# Changes to a minibinder against a SnoaL-like domain-containing protein

The target was a SnoaL-like domain-containing protein. The site in question was a surface of β-strands, bearing both hydrophobic and polar side chains and bordered by loops with several charged residues. The binder, 71 residues long, presented two helices to this surface.

Target sequence: MTAGAGDAAPATGPGGAQAVDKALRARSAREVFDDHLRLAAEHRFAEDLSRNVSPSCVVLERRGVFRGHAGVGELARLLEEELPGARYAYTNRLVEGRVAFLEWTAQVEGVRVRDGADSFLIEQGWIVAQTIHYTLERVDGGADRPAGP

Starting binder sequence: MKSKDEEFEVIERQFFKQLDKFEKKPDFSKKEFKKRIEIMKAFVELLYEKNVISDEVYKKYKKELDKALKQ

Predicted starting complex, target first:
Amino acid sequence: MTAGAGDAAPATGPGGAQAVDKALRARSAREVFDDHLRLAAEHRFAEDLSRNVSPSCVVLERRGVFRGHAGVGELARLLEEELPGARYAYTNRLVEGRVAFLEWTAQVEGVRVRDGADSFLIEQGWIVAQTIHYTLERVDGGADRPAGP
Amino acid sequence: MKSKDEEFEVIERQFFKQLDKFEKKPDFSKKEFKKRIEIMKAFVELLYEKNVISDEVYKKYKKELDKALKQ
């Protein structure tokens, strides 16, 4: 979580904040999904959390269940620790109604993911449930062998 | 226009396709394979509790996931 992530926040007053939130909740699942993927790839997790993640969101992954903004924020921190500044590639992205599916890879020096897979439930303009699956792989010879560009 | 059940079936097919790729990895881990299935089972339970999927779809995919755990 960084203070720099908030620099671009839109200027809002009380009526403006309510209007911005109403607009965010009116987005289609595709709009939410695309915004989430963009912000996650840009490592703008605080913005992603506020714009795209339900306060009642449940994320299921290998360590267990992460709930609400506090839980999802902790999970984002853990992922950044495992894959600091990773270059993400989205190799399959699909949205059908309220549900979405993602396959992804990630690359940093020394560590990669080749088998990332997420499922999403997106309702009323935010992610309400998600699964995340991935395997961390050490790159042979340490930092010199990224998975690809 | 797709029903909520048809929407989820598309996602479920992608999950099983990805699971098949995982199973074929040279460093395949049966523990990690089962973990992915257990997580998907929990997701299916959550969707059912939220009335996102029907009783018929819920029963079908629970059965398929349970079968995958027993391979």

All structures and binding effects described here were computed, and none was measured in a laboratory. Each mutant was made from, and compared with, the reference: the most favorable design up to that point, initially the starting binder. Changed positions always belong to the binder.

## 1. Val10 and Phe43

With threonine in place of Val10 and methionine in place of Phe43, the predicted association with the target deteriorated sharply. In the first helix, Thr10 still rested against target Glu96, although binder Gln14 lost its hydrogen bond to target Asn92. In the second, Met43 kept the ring's contacts with target Leu60, Ala129, Gln130 and Thr131 but not Ser119. A flexible chain may have covered these strands less well than a flat ring.

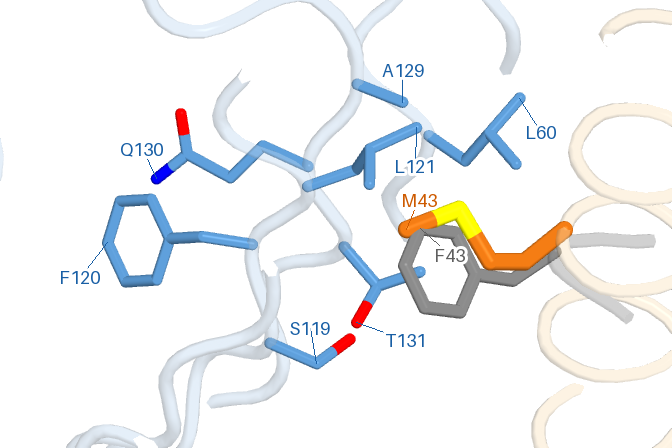
Methionine in place of Phe43 near target Leu60, Ser119 and Thr131, with the old side chain gray, the new one orange and target residues blue. Each close-up shows one of several predicted models, with close polar atoms joined by dashes; the text counts only contacts that most of the models share.

## 2. Arg36 and Val52

Lysine in place of Arg36, together with isoleucine in place of Val52, greatly decreased the predicted affinity. Lys36, in the second helix, stayed against target His133 but lost the salt bridge to target Asp115, while Ile52, in a loop, still met target Leu121. Arginine's longer reach and broad guanidinium group may have mattered beyond charge alone.

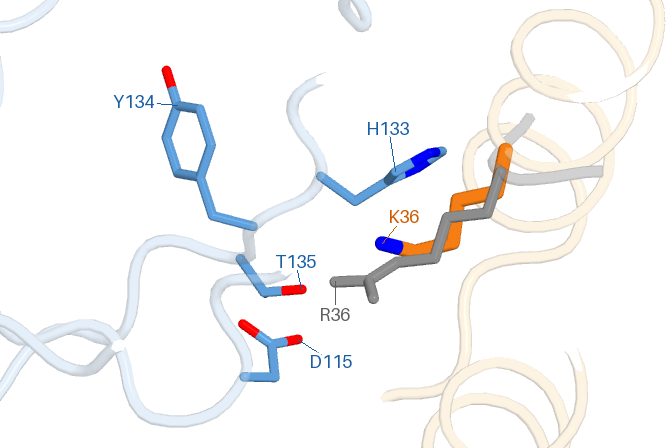
Lysine in place of Arg36, with target Asp115 and His133.

## 3. Lys2 and Arg36

Glycine in place of Lys2 and isoleucine in place of Arg36 were likely, relative to the reference, highly detrimental to binding. The mutant could not be placed reliably on the target. Neither new residue could have maintained the original salt bridges, from Lys2 near the binder's N-terminus to target Glu96 and from Arg36 to target Asp115.

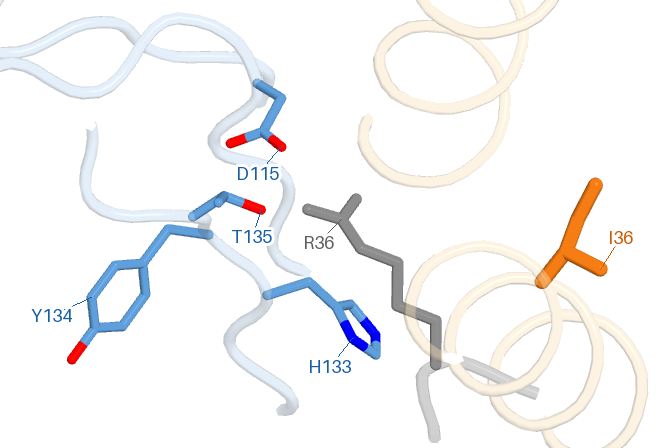
Isoleucine in place of Arg36, overlaid on the earlier design's pose, with target Asp115 and His133.

## 4. Lys25 and Val52

Given asparagine in place of Lys25 and leucine in place of Val52, the complex was expected to form less readily. Lys25, at the end of the first helix, had paired with target Asp115 and Glu137, whereas the short, neutral asparagine only grazed target Arg114. Leu52 kept the contact with target Leu121. Either the lost charge pairing or the added bulk could have been responsible.

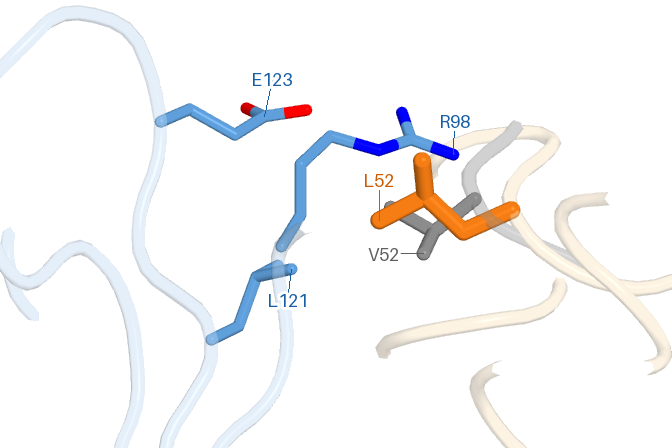
Leucine in place of Val52, with target Arg98, Leu121 and Glu123.

## 5. Glu7

Predicted binding with alanine in place of Glu7 was about the same. This first-helix position retained target Glu96 but gave up target Gly97 and a salt bridge to target Arg98. The bridge was apparently dispensable, or was offset by new contacts such as a hydrogen bond from binder Arg36 to the backbone of target Asp115. The starting binder remained the reference.

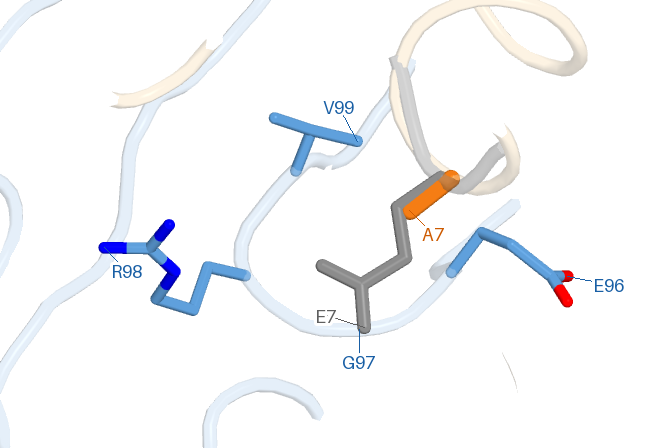
Alanine in place of Glu7, with target Glu96, Gly97 and Arg98.

## 6. Gln14 and Lys35

With arginine in place of both Gln14 and Lys35, modelled binding weakened. Arg14, in the first helix, stayed against target Leu94 and Phe101 but exchanged a hydrogen bond to target Asn92 for a salt bridge to target Glu103. Arg35, in the second, lay against target Arg62 as the lysine had. The new ion pair may have been a poor substitute for the amide's hydrogen bond.

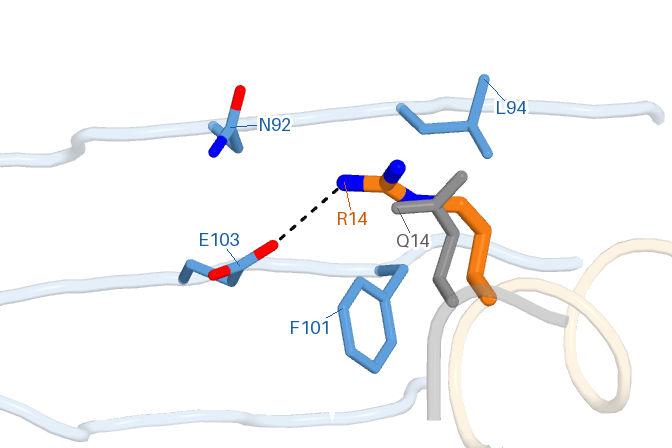
Arginine in place of Gln14, with target Asn92, Leu94, Phe101 and Glu103.

## 7. Glu7 and Lys35

With tyrosine in place of Glu7 and aspartate in place of Lys35, the computed association seemed to deteriorate. Tyr7 reached target Val99 but lost the bridge to target Arg98. The short Asp35 no longer met target Arg62, despite its complementary charge. Binder Gln14 and Leu46 also lost contact with target Leu94 and Val58, respectively, suggesting a less snug fit along both helices.

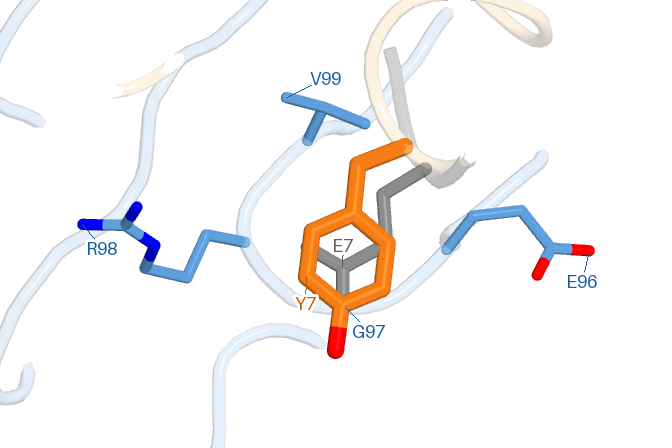
Tyrosine in place of Glu7, with target Glu96, Gly97, Arg98 and Val99.

## 8. Glu7 and Phe43

Aspartate in place of Glu7, combined with lysine in place of Phe43, severely decreased the predicted affinity and left the binder's placement uncertain. Since position 7 had tolerated alanine, the lysine was the likelier cause: it removed a ring and brought a charge to an uncharged patch of target strands.

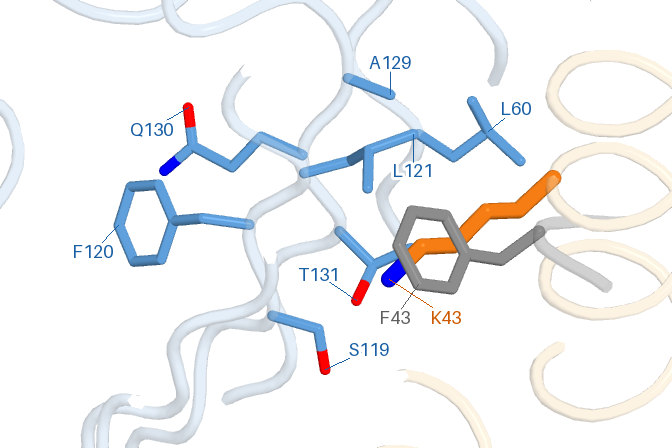
Lysine in place of Phe43, with target Leu60, Ser119, Ala129 and Thr131.

## 9. Asp27 and Lys50

Leucine in place of Asp27 and histidine in place of Lys50 were likely beneficial for binding. Asp27, in the loop between the helices, had sat near the like-charged target Glu137. Leucine removed that presumed repulsion and lay against target Asp115, Thr135 and Glu137, although binder Lys25 lost its bridge to Glu137.

At the end of the second helix, Lys50 had only brushed target Leu121. His50 settled against it and hydrogen-bonded to target Glu123, while binder His50 and Asn51 formed backbone hydrogen bonds with target Arg98. Either change could have contributed, and both were carried into the new reference.

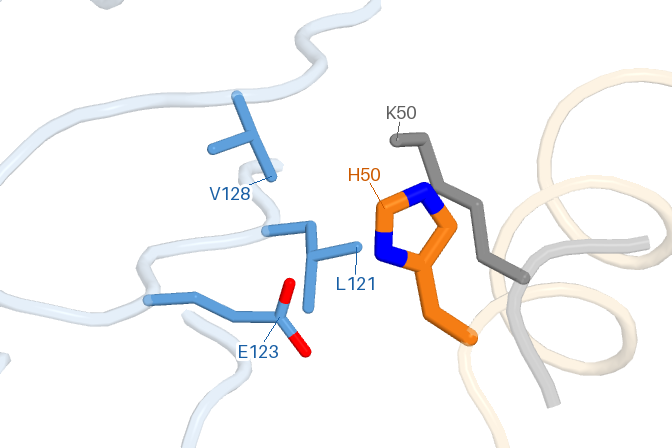
Histidine in place of Lys50, with target Leu121, Glu123 and Val128.

## 10. Phe43 and Val52

If the binder carried histidine in place of Phe43 and aspartate in place of Val52, its complex was predicted to form far less readily. No dependable arrangement emerged. Phe43 had covered target Ser119, Phe120, Leu121, Ala129 and Thr131, and Val52 had met target Arg98 and Leu121. Both changes brought polarity near Leu121, where it was probably costly.

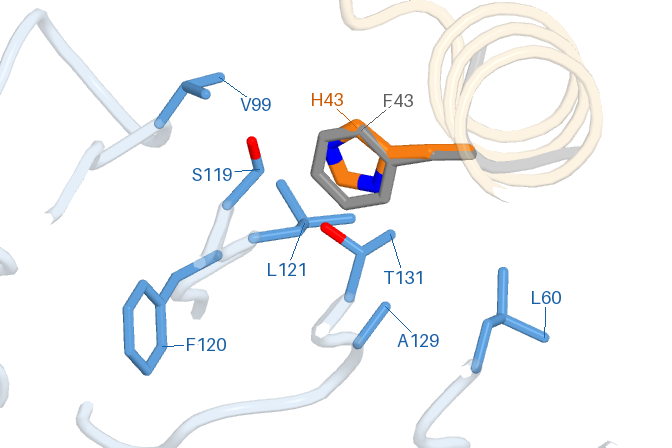
Histidine in place of Phe43, overlaid on the earlier design's pose, with target Ser119, Phe120, Leu121 and Thr131.

## 11. Lys4

Computed binding with arginine in place of Lys4 was essentially the same. Neither side chain, early in the first helix, made lasting contact with the target, and the charge was conserved. The change was not kept.

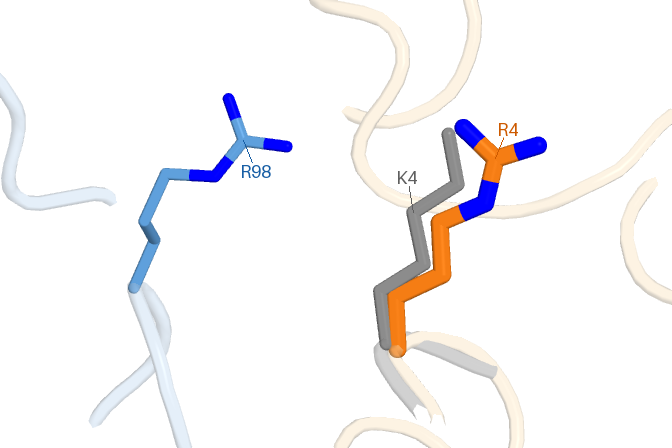
Arginine in place of Lys4, with target Arg98.

## 12. Gln18 and His50

With glutamate in place of Gln18 and lysine in place of His50, predicted binding weakened greatly. Gln18, in the first helix, had touched target Glu103 and Ala117 and hydrogen-bonded to the backbone of target Asp115. Glutamate lost all of this, plausibly because it could not donate that bond and faced acidic neighbors. The return to Lys50 also abolished the hydrogen bonds to target Glu123 and Arg98.

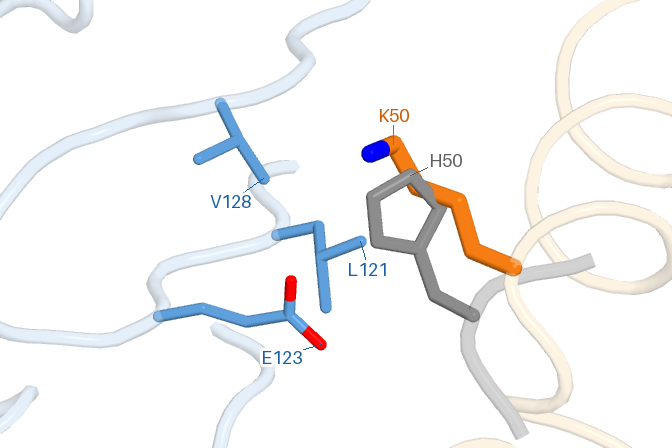
Lysine in place of His50, with target Leu121, Glu123 and Val128.

## 13. Phe28 and Phe43

With tyrosine in place of Phe28 and glycine in place of Phe43, the modelled association deteriorated markedly, and the binder's position could not be established. Phe28, in the connecting loop, had only skimmed target Asp115 and Thr135. Glycine was the more probable cause, since it removed the whole ring from the strand surface and tends to destabilize helices.

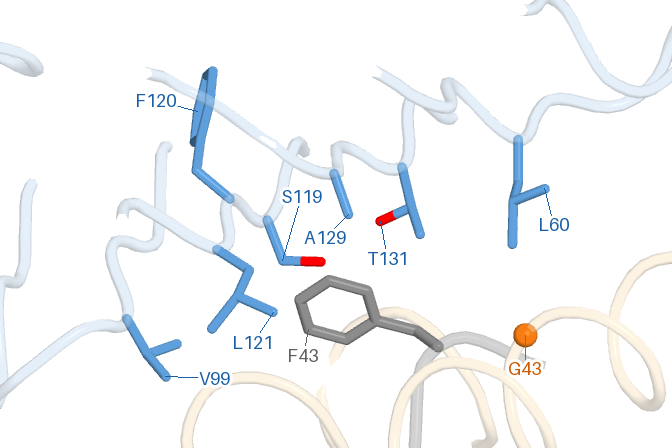
Glycine in place of Phe43, with target Ser119, Phe120, Leu121 and Thr131.

## 14. Met40

Glutamate in place of Met40 increased the predicted affinity, and this mutant became the reference. In the second helix, methionine had lightly touched target Ser119, and glutamate lightly touched target Thr131 and His133 as well. Binder Glu32 gained contact with target Thr135, while binder Arg36 shifted a hydrogen bond from Thr135 to the backbone of target Asp115. A carboxylate may have suited these polar neighbors, but such modest contacts did not clearly explain the gain.

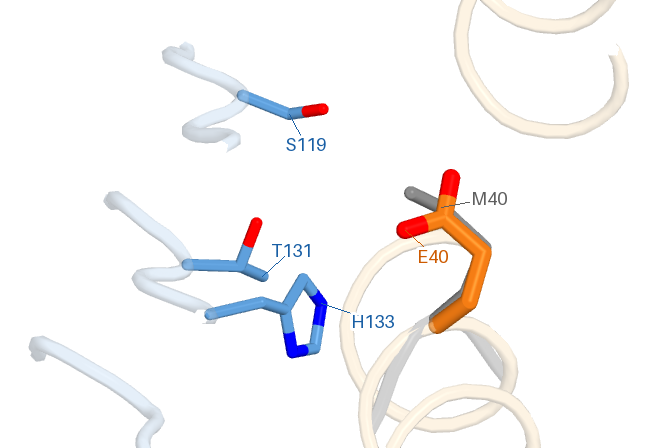
Glutamate in place of Met40, with target Ser119, Thr131 and His133.

## 15. Glu7

Alanine in place of Glu7 was likely neutral for binding in this background too. It again kept target Glu96 and lost target Gly97, supporting the inference that the glutamate contributed little. The reference was unchanged.

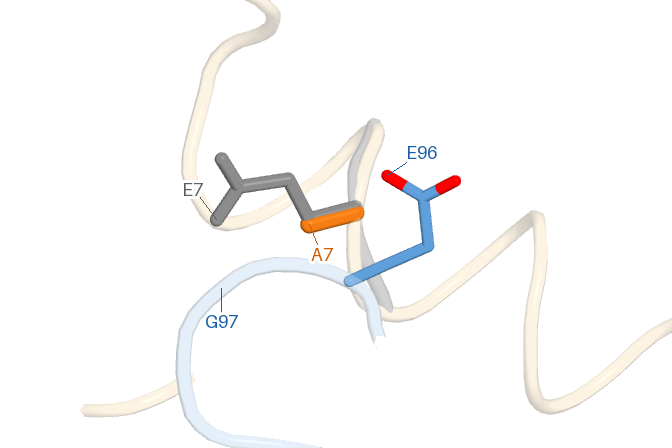
Alanine in place of Glu7, with target Glu96 and Gly97.

## 16. Asn51

Given aspartate in place of Asn51, the complex was expected to form about as readily. This loop residue kept its backbone hydrogen bond with target Arg98, an interaction that apparently depended little on the side chain. Asn51 was retained.

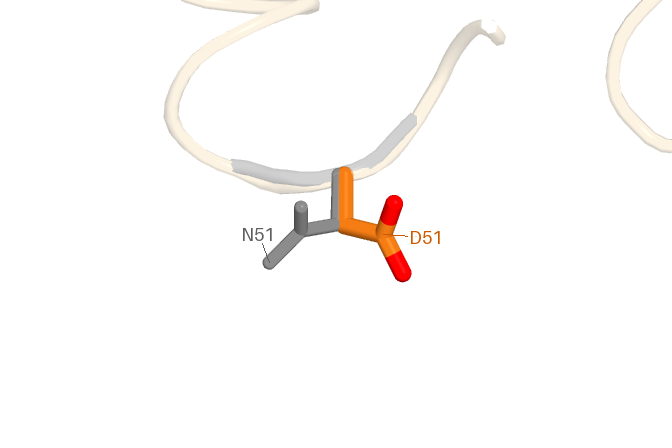
Aspartate in place of Asn51, with no target residue close enough to be drawn.

## 17. Lys21 and Asn51

Predicted binding with arginine in place of Lys21 and aspartate in place of Asn51 was much the same. Arg21, in the first helix, turned a marginal contact with target Glu103 into a salt bridge, and Asp51 behaved as before. The bridge brought no evident benefit, perhaps because water competes well for such pairs. Neither change was adopted.

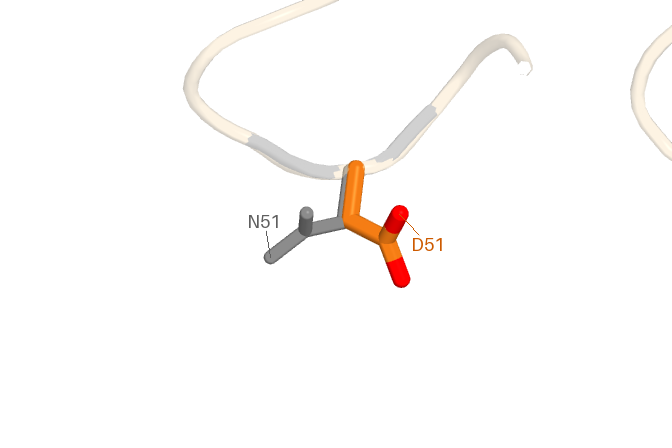
Aspartate in place of Asn51, with no target residue within drawing distance.

## 18. Lys2 and Phe22

With leucine in place of Lys2 and tyrosine in place of Phe22, computed binding held steady. Leu2 lost the salt bridge to target Glu96. Tyr22, in the first helix, stayed against target Asp115 and hydrogen-bonded to the backbone of target Arg114. The effects may have cancelled or both been small, and the reference stood.

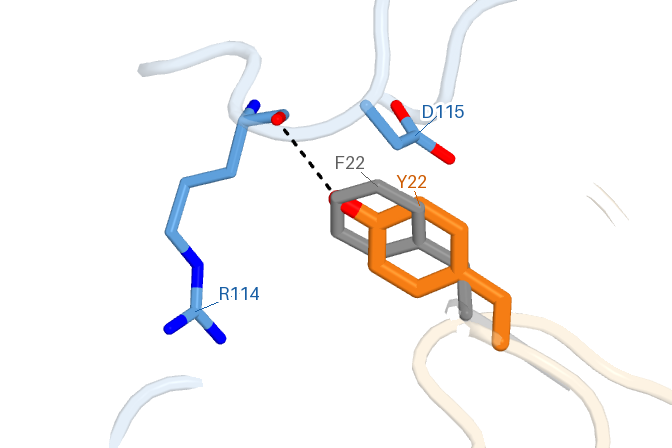
Tyrosine in place of Phe22, with target Arg114 and Asp115.

## 19. Pro26 and Val52

With lysine in place of Pro26 and alanine in place of Val52, the predicted association seemed to improve, and both changes were kept. Neither residue at loop position 26 engaged the target persistently, and Ala52 touched target Arg98 and Leu121 more lightly than valine had. Binder Leu27 gained contact with target Arg114 and Asp115, but it had also done so in the preceding, neutral mutant. The contacts thus left the gain unexplained, although removing the proline may have relaxed the loop.

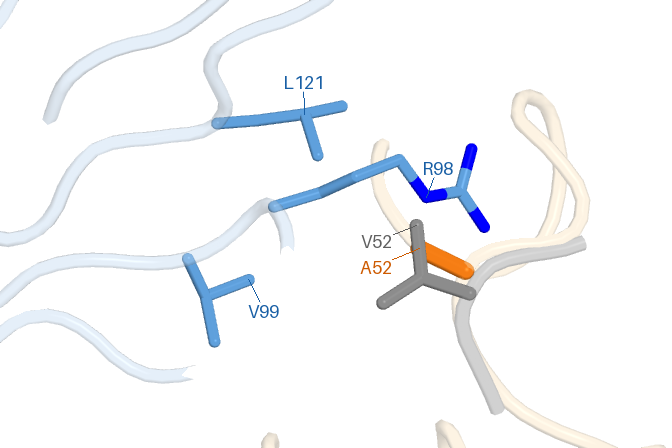
Alanine in place of Val52, with target Arg98, Val99 and Leu121.

## The resulting design

The last mutant was the best overall. It combined Lys26, Leu27, Glu40, His50 and Ala52, had a confidently modelled interface, and was predicted to bind far better than the starting binder.

Final binder sequence: MKSKDEEFEVIERQFFKQLDKFEKKKLFSKKEFKKRIEIEKAFVELLYEHNAISDEVYKKYKKELDKALKQ

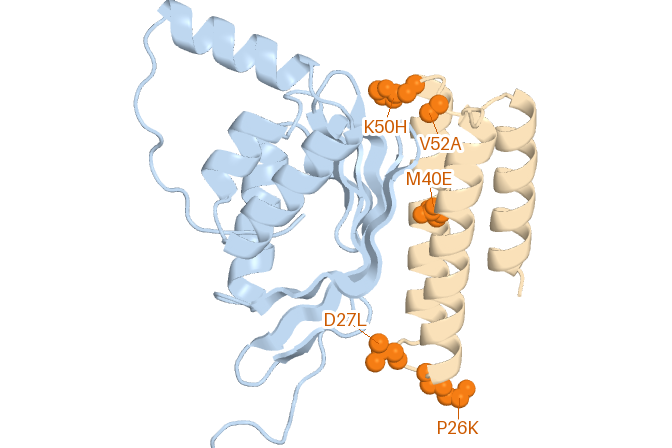
The final complex, with the target pale blue, the binder pale orange and the side chains that differ from the start as orange spheres.

## What the predictions favored

Most changes were made in pairs, so these preferences are largely inferred. The predictions favored hydrophobic side chains over the target's strands, above all phenylalanine at binder position 43, against target Ser119, Phe120, Ala129 and Thr131. Binder Ile11, Ile39, Leu46 and Leu47, never varied, extended this cover over target Leu94, Phe101, Leu60, Val58 and Leu121.

Among the binder's polar residues, they favored arginine at 36 for target Asp115, glutamine at 14 and 18 for target Asn92 and the Asp115 backbone, and histidine at 50 for target Leu121 and Glu123. They also favored leucine at 27, beside the target's acidic loop, and glutamate at 40, the only gain traced to a single change. Alanine at 52 was favored in company with lysine at 26, while binder positions 4, 7 and 51 tolerated the single changes tried.

The predictions argued against replacing Phe43 or Arg36, placing acidic residues at 18 or 27 near target carboxylates, and putting bulkier or acidic side chains at 52. An added salt bridge did not in itself ensure stronger predicted binding.